Biochemist: A phenylalanine on a helix, beside a strand, marks this site on the target, a peptidase S24/S26A/S26B/S26C domain-containing protein from an Oscillospiraceae bacterium.

The target is: MNNRIYKTTKELTPFIKEMLENNKSVQLTVTGNSMFPLFKHLRDTVTVKKTDDYKKYDIILYLRKNGELVLHRVVKVKDEVFYLCGDNQILIEYPIYKDQIMGKVTSFVRKGKSIKADSFISKFYAVFWCFLLKVRKPVIKALLKIWGFIKR

The starting 90-residue minibinder is: EEDEELIRFRFRIIFGGGGLRDSIDINVVLTEEEFRTLLRLLRRMLRIHLRLEAASRSDSEEYRRLRRMYREARRAIEEYIAELRRRRRQ

How do they meet?

Structural biologist: The binder's first strand and first helix cover that phenylalanine, F15, and nearby target residues L12, M19 and V26. Binder R43 and R47 pair with target E18, and binder E53 with target K24. Every structure and outcome here is a model's prediction, untested by experiment.

Biochemist: Each binder mutant faces the best design so far, the incumbent. What about R to M at position 12 with L to W at position 39?

Structural biologist: R12 grazes target Q27, and helical L39 rests on target L12. The mutant ranks far worse. It has no reliable docked arrangement, so I can only suspect that tryptophan fits poorly against the target helix.

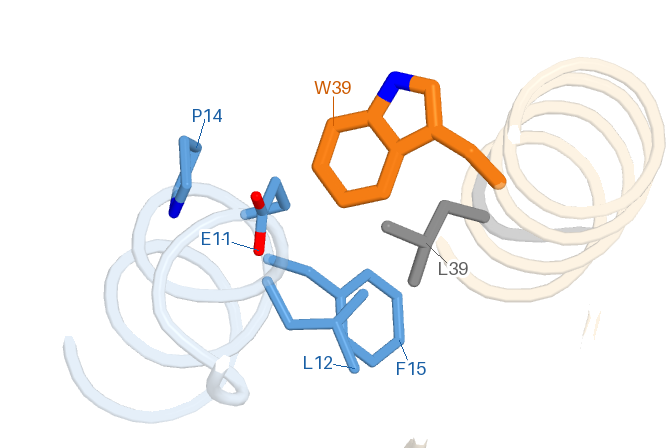
L to W at position 39 near target E11, L12, P14 and F15, with the old side chain gray, the new orange and the target blue. In every panel, a dashed line is a polar contact in that particular model; the text goes by what most predictions agree on, which may be fewer bonds.

Biochemist: And R to Q at position 43, L to I at 46 and E to W at 53?

Structural biologist: R43 and L46 cover target F15, L46 also reaches M19, and R43 and E53 make their salt bridges. Predicted binding is greatly reduced. The placement is uncertain, but removing charges that complement the target may contribute.

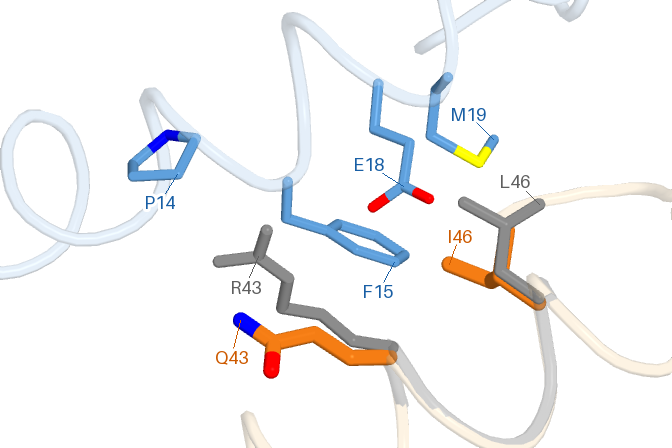
L to I at position 46 and R to Q at 43, overlaid on the earlier pose near target F15, E18 and M19.

Biochemist: What about R to K at position 12 and I to F at 14?

Structural biologist: These strand residues only brush target Q27 and S25, respectively. Computed binding goes up, making this the incumbent. Both new residues lie against those partners and form backbone-to-backbone hydrogen bonds with them, while binder I7 gains target T8. Together they probably help the binder and target strands pair.

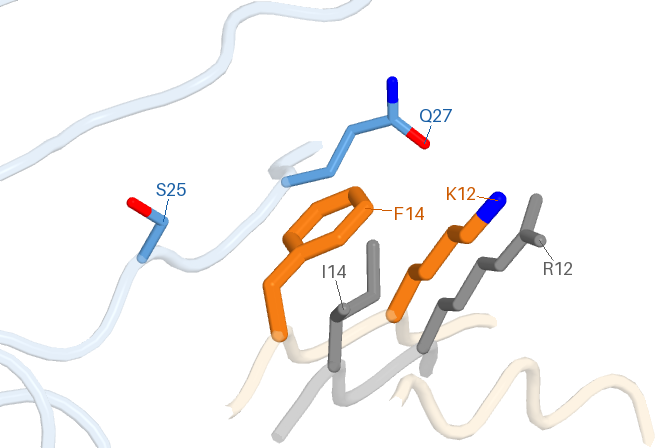
I to F at position 14 and R to K at 12, beside target S25 and Q27.

Biochemist: How about E to A at position 5 and L to Y at 50?

Structural biologist: Loop residue E5 forms a salt bridge with target R4, and helical L50 touches target N22. This is expected to be a much weaker binder, with no trustworthy pose. Either the lost charge or the bulky ring could be responsible.

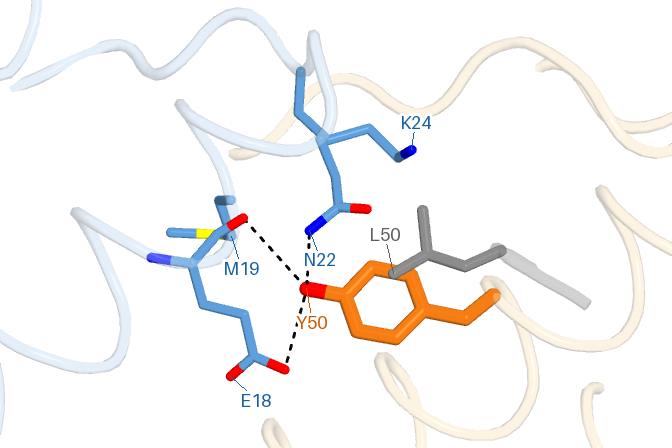
L to Y at position 50, near target E18, M19, N22 and K24.

Biochemist: Take E to Q at position 5, F to Y at 15 and E to T at 32.

Structural biologist: E5 pairs with target R4, the binder's own F15 contacts target M19 and K24, and E32 skims target R4 and K7. The mutant ranks worse. Q5 has no lasting partner, Y15 keeps only K24, and T32 grazes target E11. Losing the salt bridge or the hydrophobic M19 contact plausibly matters.

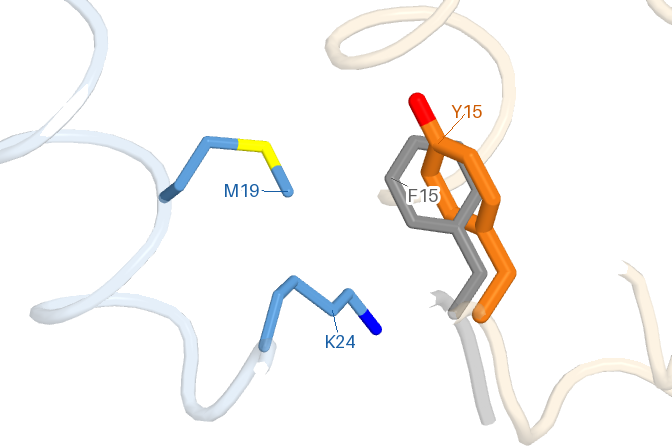
F to Y at binder position 15, beside target M19 and K24.

Biochemist: What of F to W at position 11 and L to M at 39?

Structural biologist: F11 nestles among target L12, F15, I16, V26 and L28, while L39 meets target E11, L12 and F15. Computed binding goes down sharply, and no dependable pose emerges. Both replacements are hydrophobic, which suggests that this patch also cares about shape.

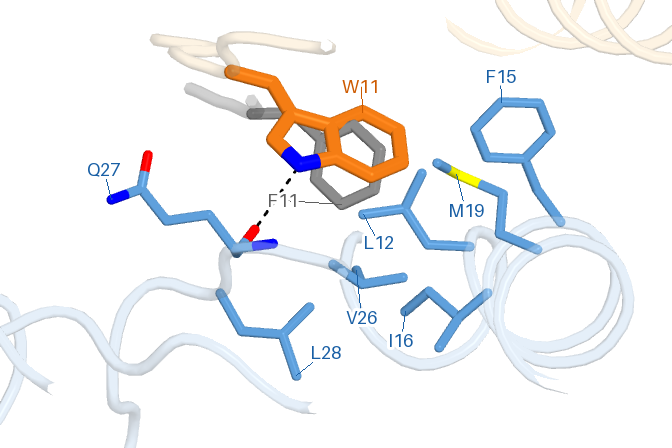
F to W at position 11, among target L12, F15, I16, V26 and L28.

Biochemist: And E to P at position 32, L to R at 42 and L to W at 46?

Structural biologist: E32 is peripheral, but both leucines sit on target F15, with L46 extending to E18 and M19. This ranks far worse. The new contacts are unclear, though a charge and a large ring could disrupt the hydrophobic seam, and proline might disturb the helix.

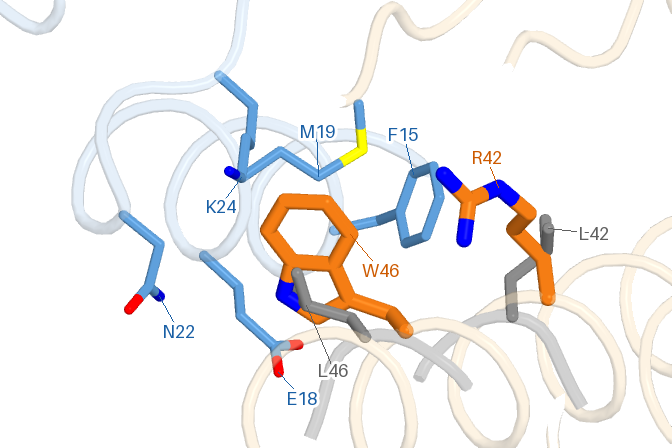
L to W at position 46 and L to R at 42, near target F15, E18 and M19.

Biochemist: What happens with F to L at position 14 and G to V at 16?

Structural biologist: The backbones of F14 and G16 hydrogen-bond to target S25 and K24, respectively. The pair of mutations is predicted to weaken binding. Both bonds disappear, although L14 still touches S25 and V16 brushes K24. Looser strand pairing at S25 is a plausible cause.

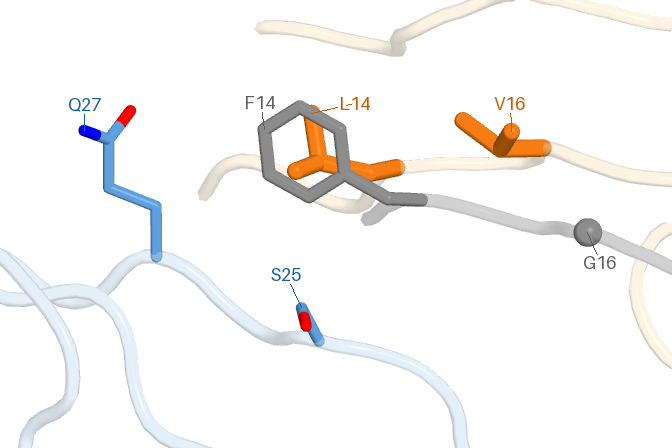
F to L at position 14 and G to V at 16, with target S25 and Q27.

Biochemist: How about E to Q at position 32 and R to L at 47?

Structural biologist: E32 hardly reaches target R4 and K7, whereas R47 forms a salt bridge with target E18. Predicted binding is essentially unchanged, so the incumbent stays. Q32 hydrogen-bonds to target T8 and E11, while L47 only grazes E18. Gain and loss may cancel, or both may be small.

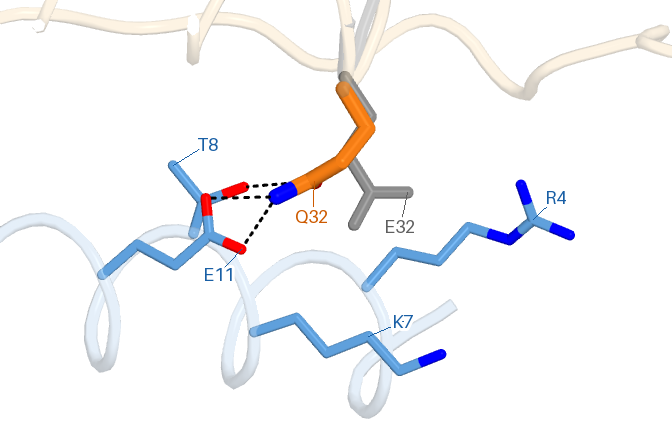
E to Q at position 32, near target R4, K7, T8 and E11.

Biochemist: And E to S at position 5 with L to H at 42?

Structural biologist: E5 pairs with target R4, and L42 lies on target F15. The mutant ranks far worse. S5 loses contact, H42 still meets F15, and the bonds from binder G16 to target K24 and binder R36 to target E11 vanish. Polar histidine may suit the phenyl ring less well than leucine, but the lost salt bridges could also count.

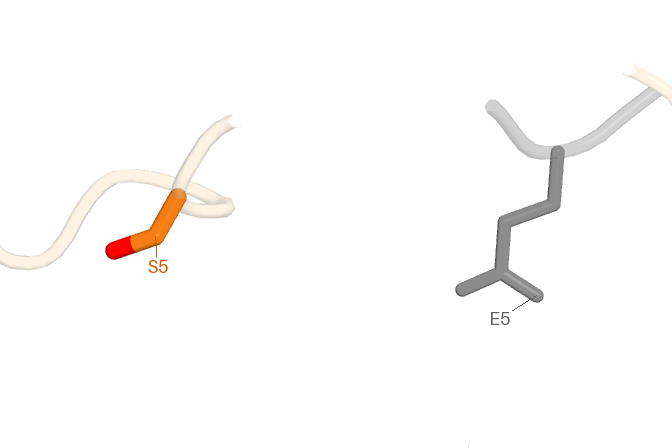
E to S at position 5, with the old binder overlaid on the new pose and no target residue near enough to draw.

Biochemist: Consider E to D at position 4, K to I at 12 and R to K at 36.

Structural biologist: E4 has no stable partner, K12 pairs with target Q27, and helical R36 forms a salt bridge with target E11. Predicted binding is reduced. D4 stays free and I12 keeps the backbone bond, but K36 scarcely reaches E11. That points tentatively to arginine's longer reach.

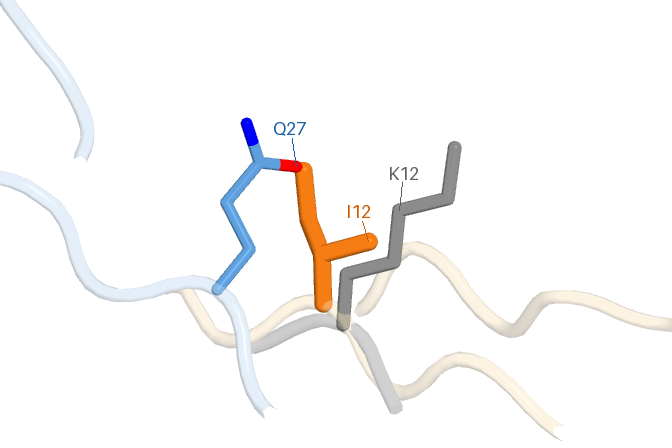
K to I at position 12, beside target Q27.

Biochemist: What about L to Y at position 6 and E to K at 53?

Structural biologist: Loop residue L6 makes no lasting contact, and E53 pairs with target K24. A much weaker binder is expected. K53 now puts positive charge beside K24. Repulsion likely outweighs the new hydrogen bonds from the Y6 backbone to target R4 and from binder H49 to K24.

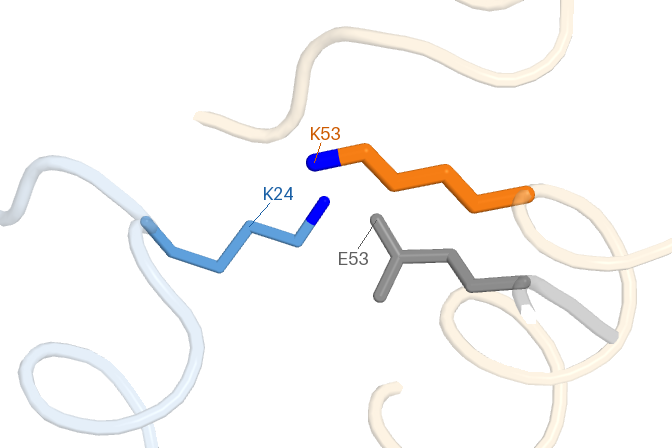
E to K at position 53, beside target K24.

Biochemist: And I to L at position 13 with G to E at 16?

Structural biologist: I13 touches target F15 and M19, and G16 bonds through its backbone to target K24. This ranks better and becomes the incumbent. The binder shifts: L13 adds target V26 and F14 adds target Q27, while E16 merely brushes K24 and binder F11 leaves target F15. Leucine may fit better between the target's helix and strand, though neither mutation is tried alone. The backbone bond at 16 appears dispensable.

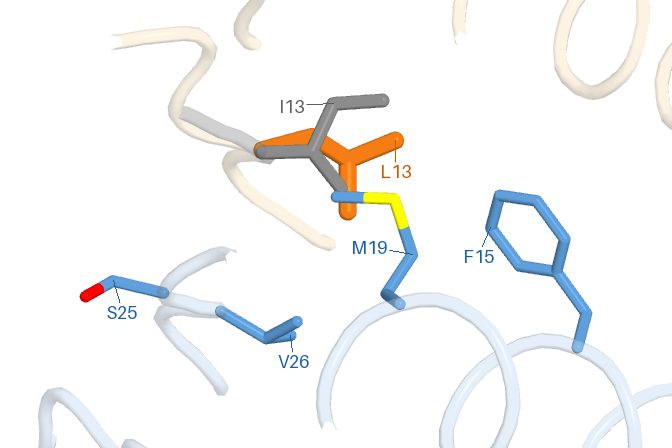
I to L at position 13, among target F15, M19, S25 and V26.

Biochemist: What of E to R at position 4 and F to Y at both 11 and 35?

Structural biologist: E4 skims the target's N-terminus, F11 contacts target L12, I16, V26 and L28, and F35 rests on target E11 and L12. The mutant ranks about the same and is not kept. Y11 preserves the packing, Y35 hydrogen-bonds to the backbone of E11 and L12, and binder R4 pairs backbones with target I5. The added bonds may only repay the cost of shedding water.

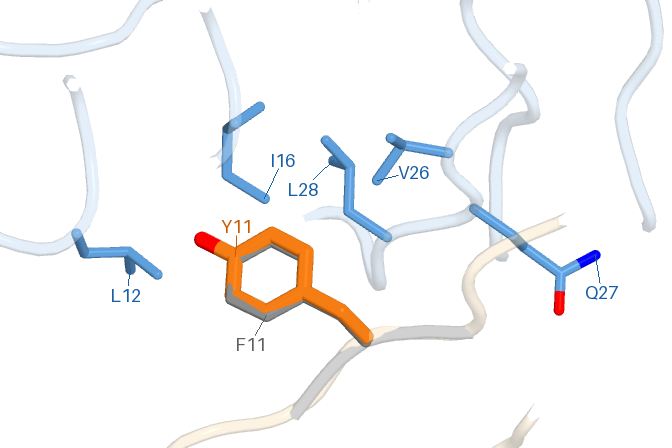
F to Y at position 11, among target L12, I16, V26 and L28.

Biochemist: Take F to Q at position 9, E to L at 32 and Y to F at 70.

Structural biologist: Strand residue F9 touches target L12 and F15, while E32 and second-helix Y70 have no regular partners. Predicted binding is improved, giving a new incumbent. Q9 only grazes L12, L32 lies against target E11, and F70 remains off the interface. Binder F14 gains target V26, H49 meets target K24, and R47 regains its E18 salt bridge. Better overall seating may offset the lost ring, but the contacts single out no mutation.

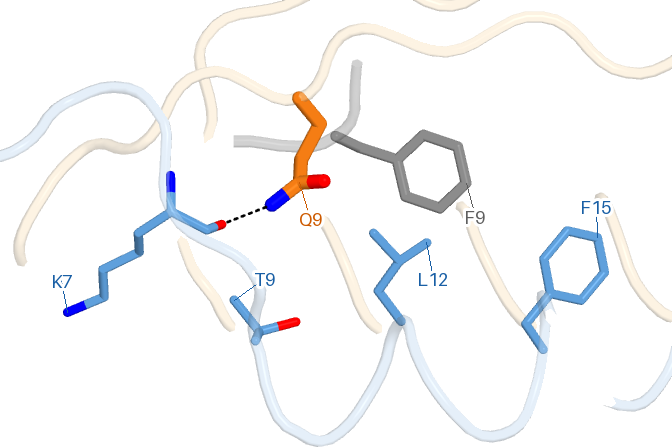
F to Q at position 9, near target K7, T9, L12 and F15.

Biochemist: How about I to V at position 7 and S to A at 56?

Structural biologist: Neither I7 in the strand nor S56 in a loop consistently touches the target now. Computed binding holds about level, and the incumbent stays. V7 meets target R4, L32 trades target E11 for K7 and T8, and L39 gains target L12. These rearrangements seem to add little.

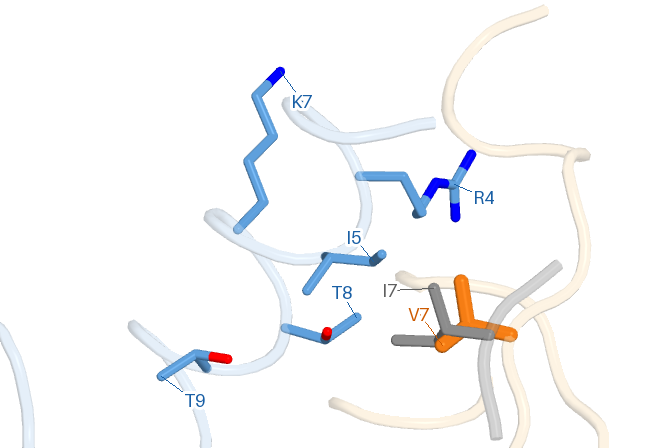
I to V at position 7, near target R4, I5, K7, T8 and T9.

Biochemist: Which design is best overall?

Structural biologist: The incumbent carrying Q9, K12, L13, F14, E16, L32 and F70. It ranks far better than the start, and its interface is predicted with confidence.

Its sequence is: EEDEELIRQRFKLFFEGGGLRDSIDINVVLTLEEFRTLLRLLRRMLRIHLRLEAASRSDSEEYRRLRRMFREARRAIEEYIAELRRRRRQ

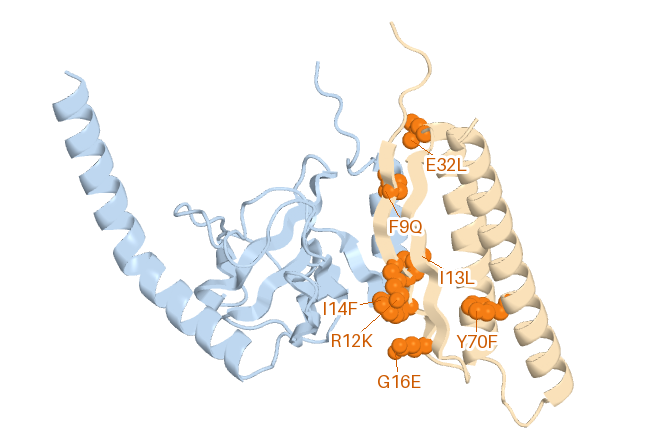
The final complex, with the target pale blue, the binder pale orange and side chains that differ from the start as orange spheres.

Biochemist: So what does this target want from a binder?

Structural biologist: The predictions favor a strand whose backbone pairs with target Q27 and S25, here through K12 and F14, with hydrophobic side chains alongside: binder F11 on target L12, L13 on target F15, M19 and V26, and binder F15 on M19. Along the binder helix, they favor an aromatic ring at 35 and leucines at 39, 42, 46 and 50. Complementary charges border that face, with R36 for target E11, R43 and perhaps R47 for target E18, and E53 for target K24.

They disfavor tryptophan at binder positions 11, 39 or 46, tyrosine at 50, polar or charged residues at 42, positive charge at 53 and possibly loss of glutamate at 5. Because the mutations come in groups, each preference is an inference, but close fit and matched charge appear to count for more than extra hydrogen bonds around the rim.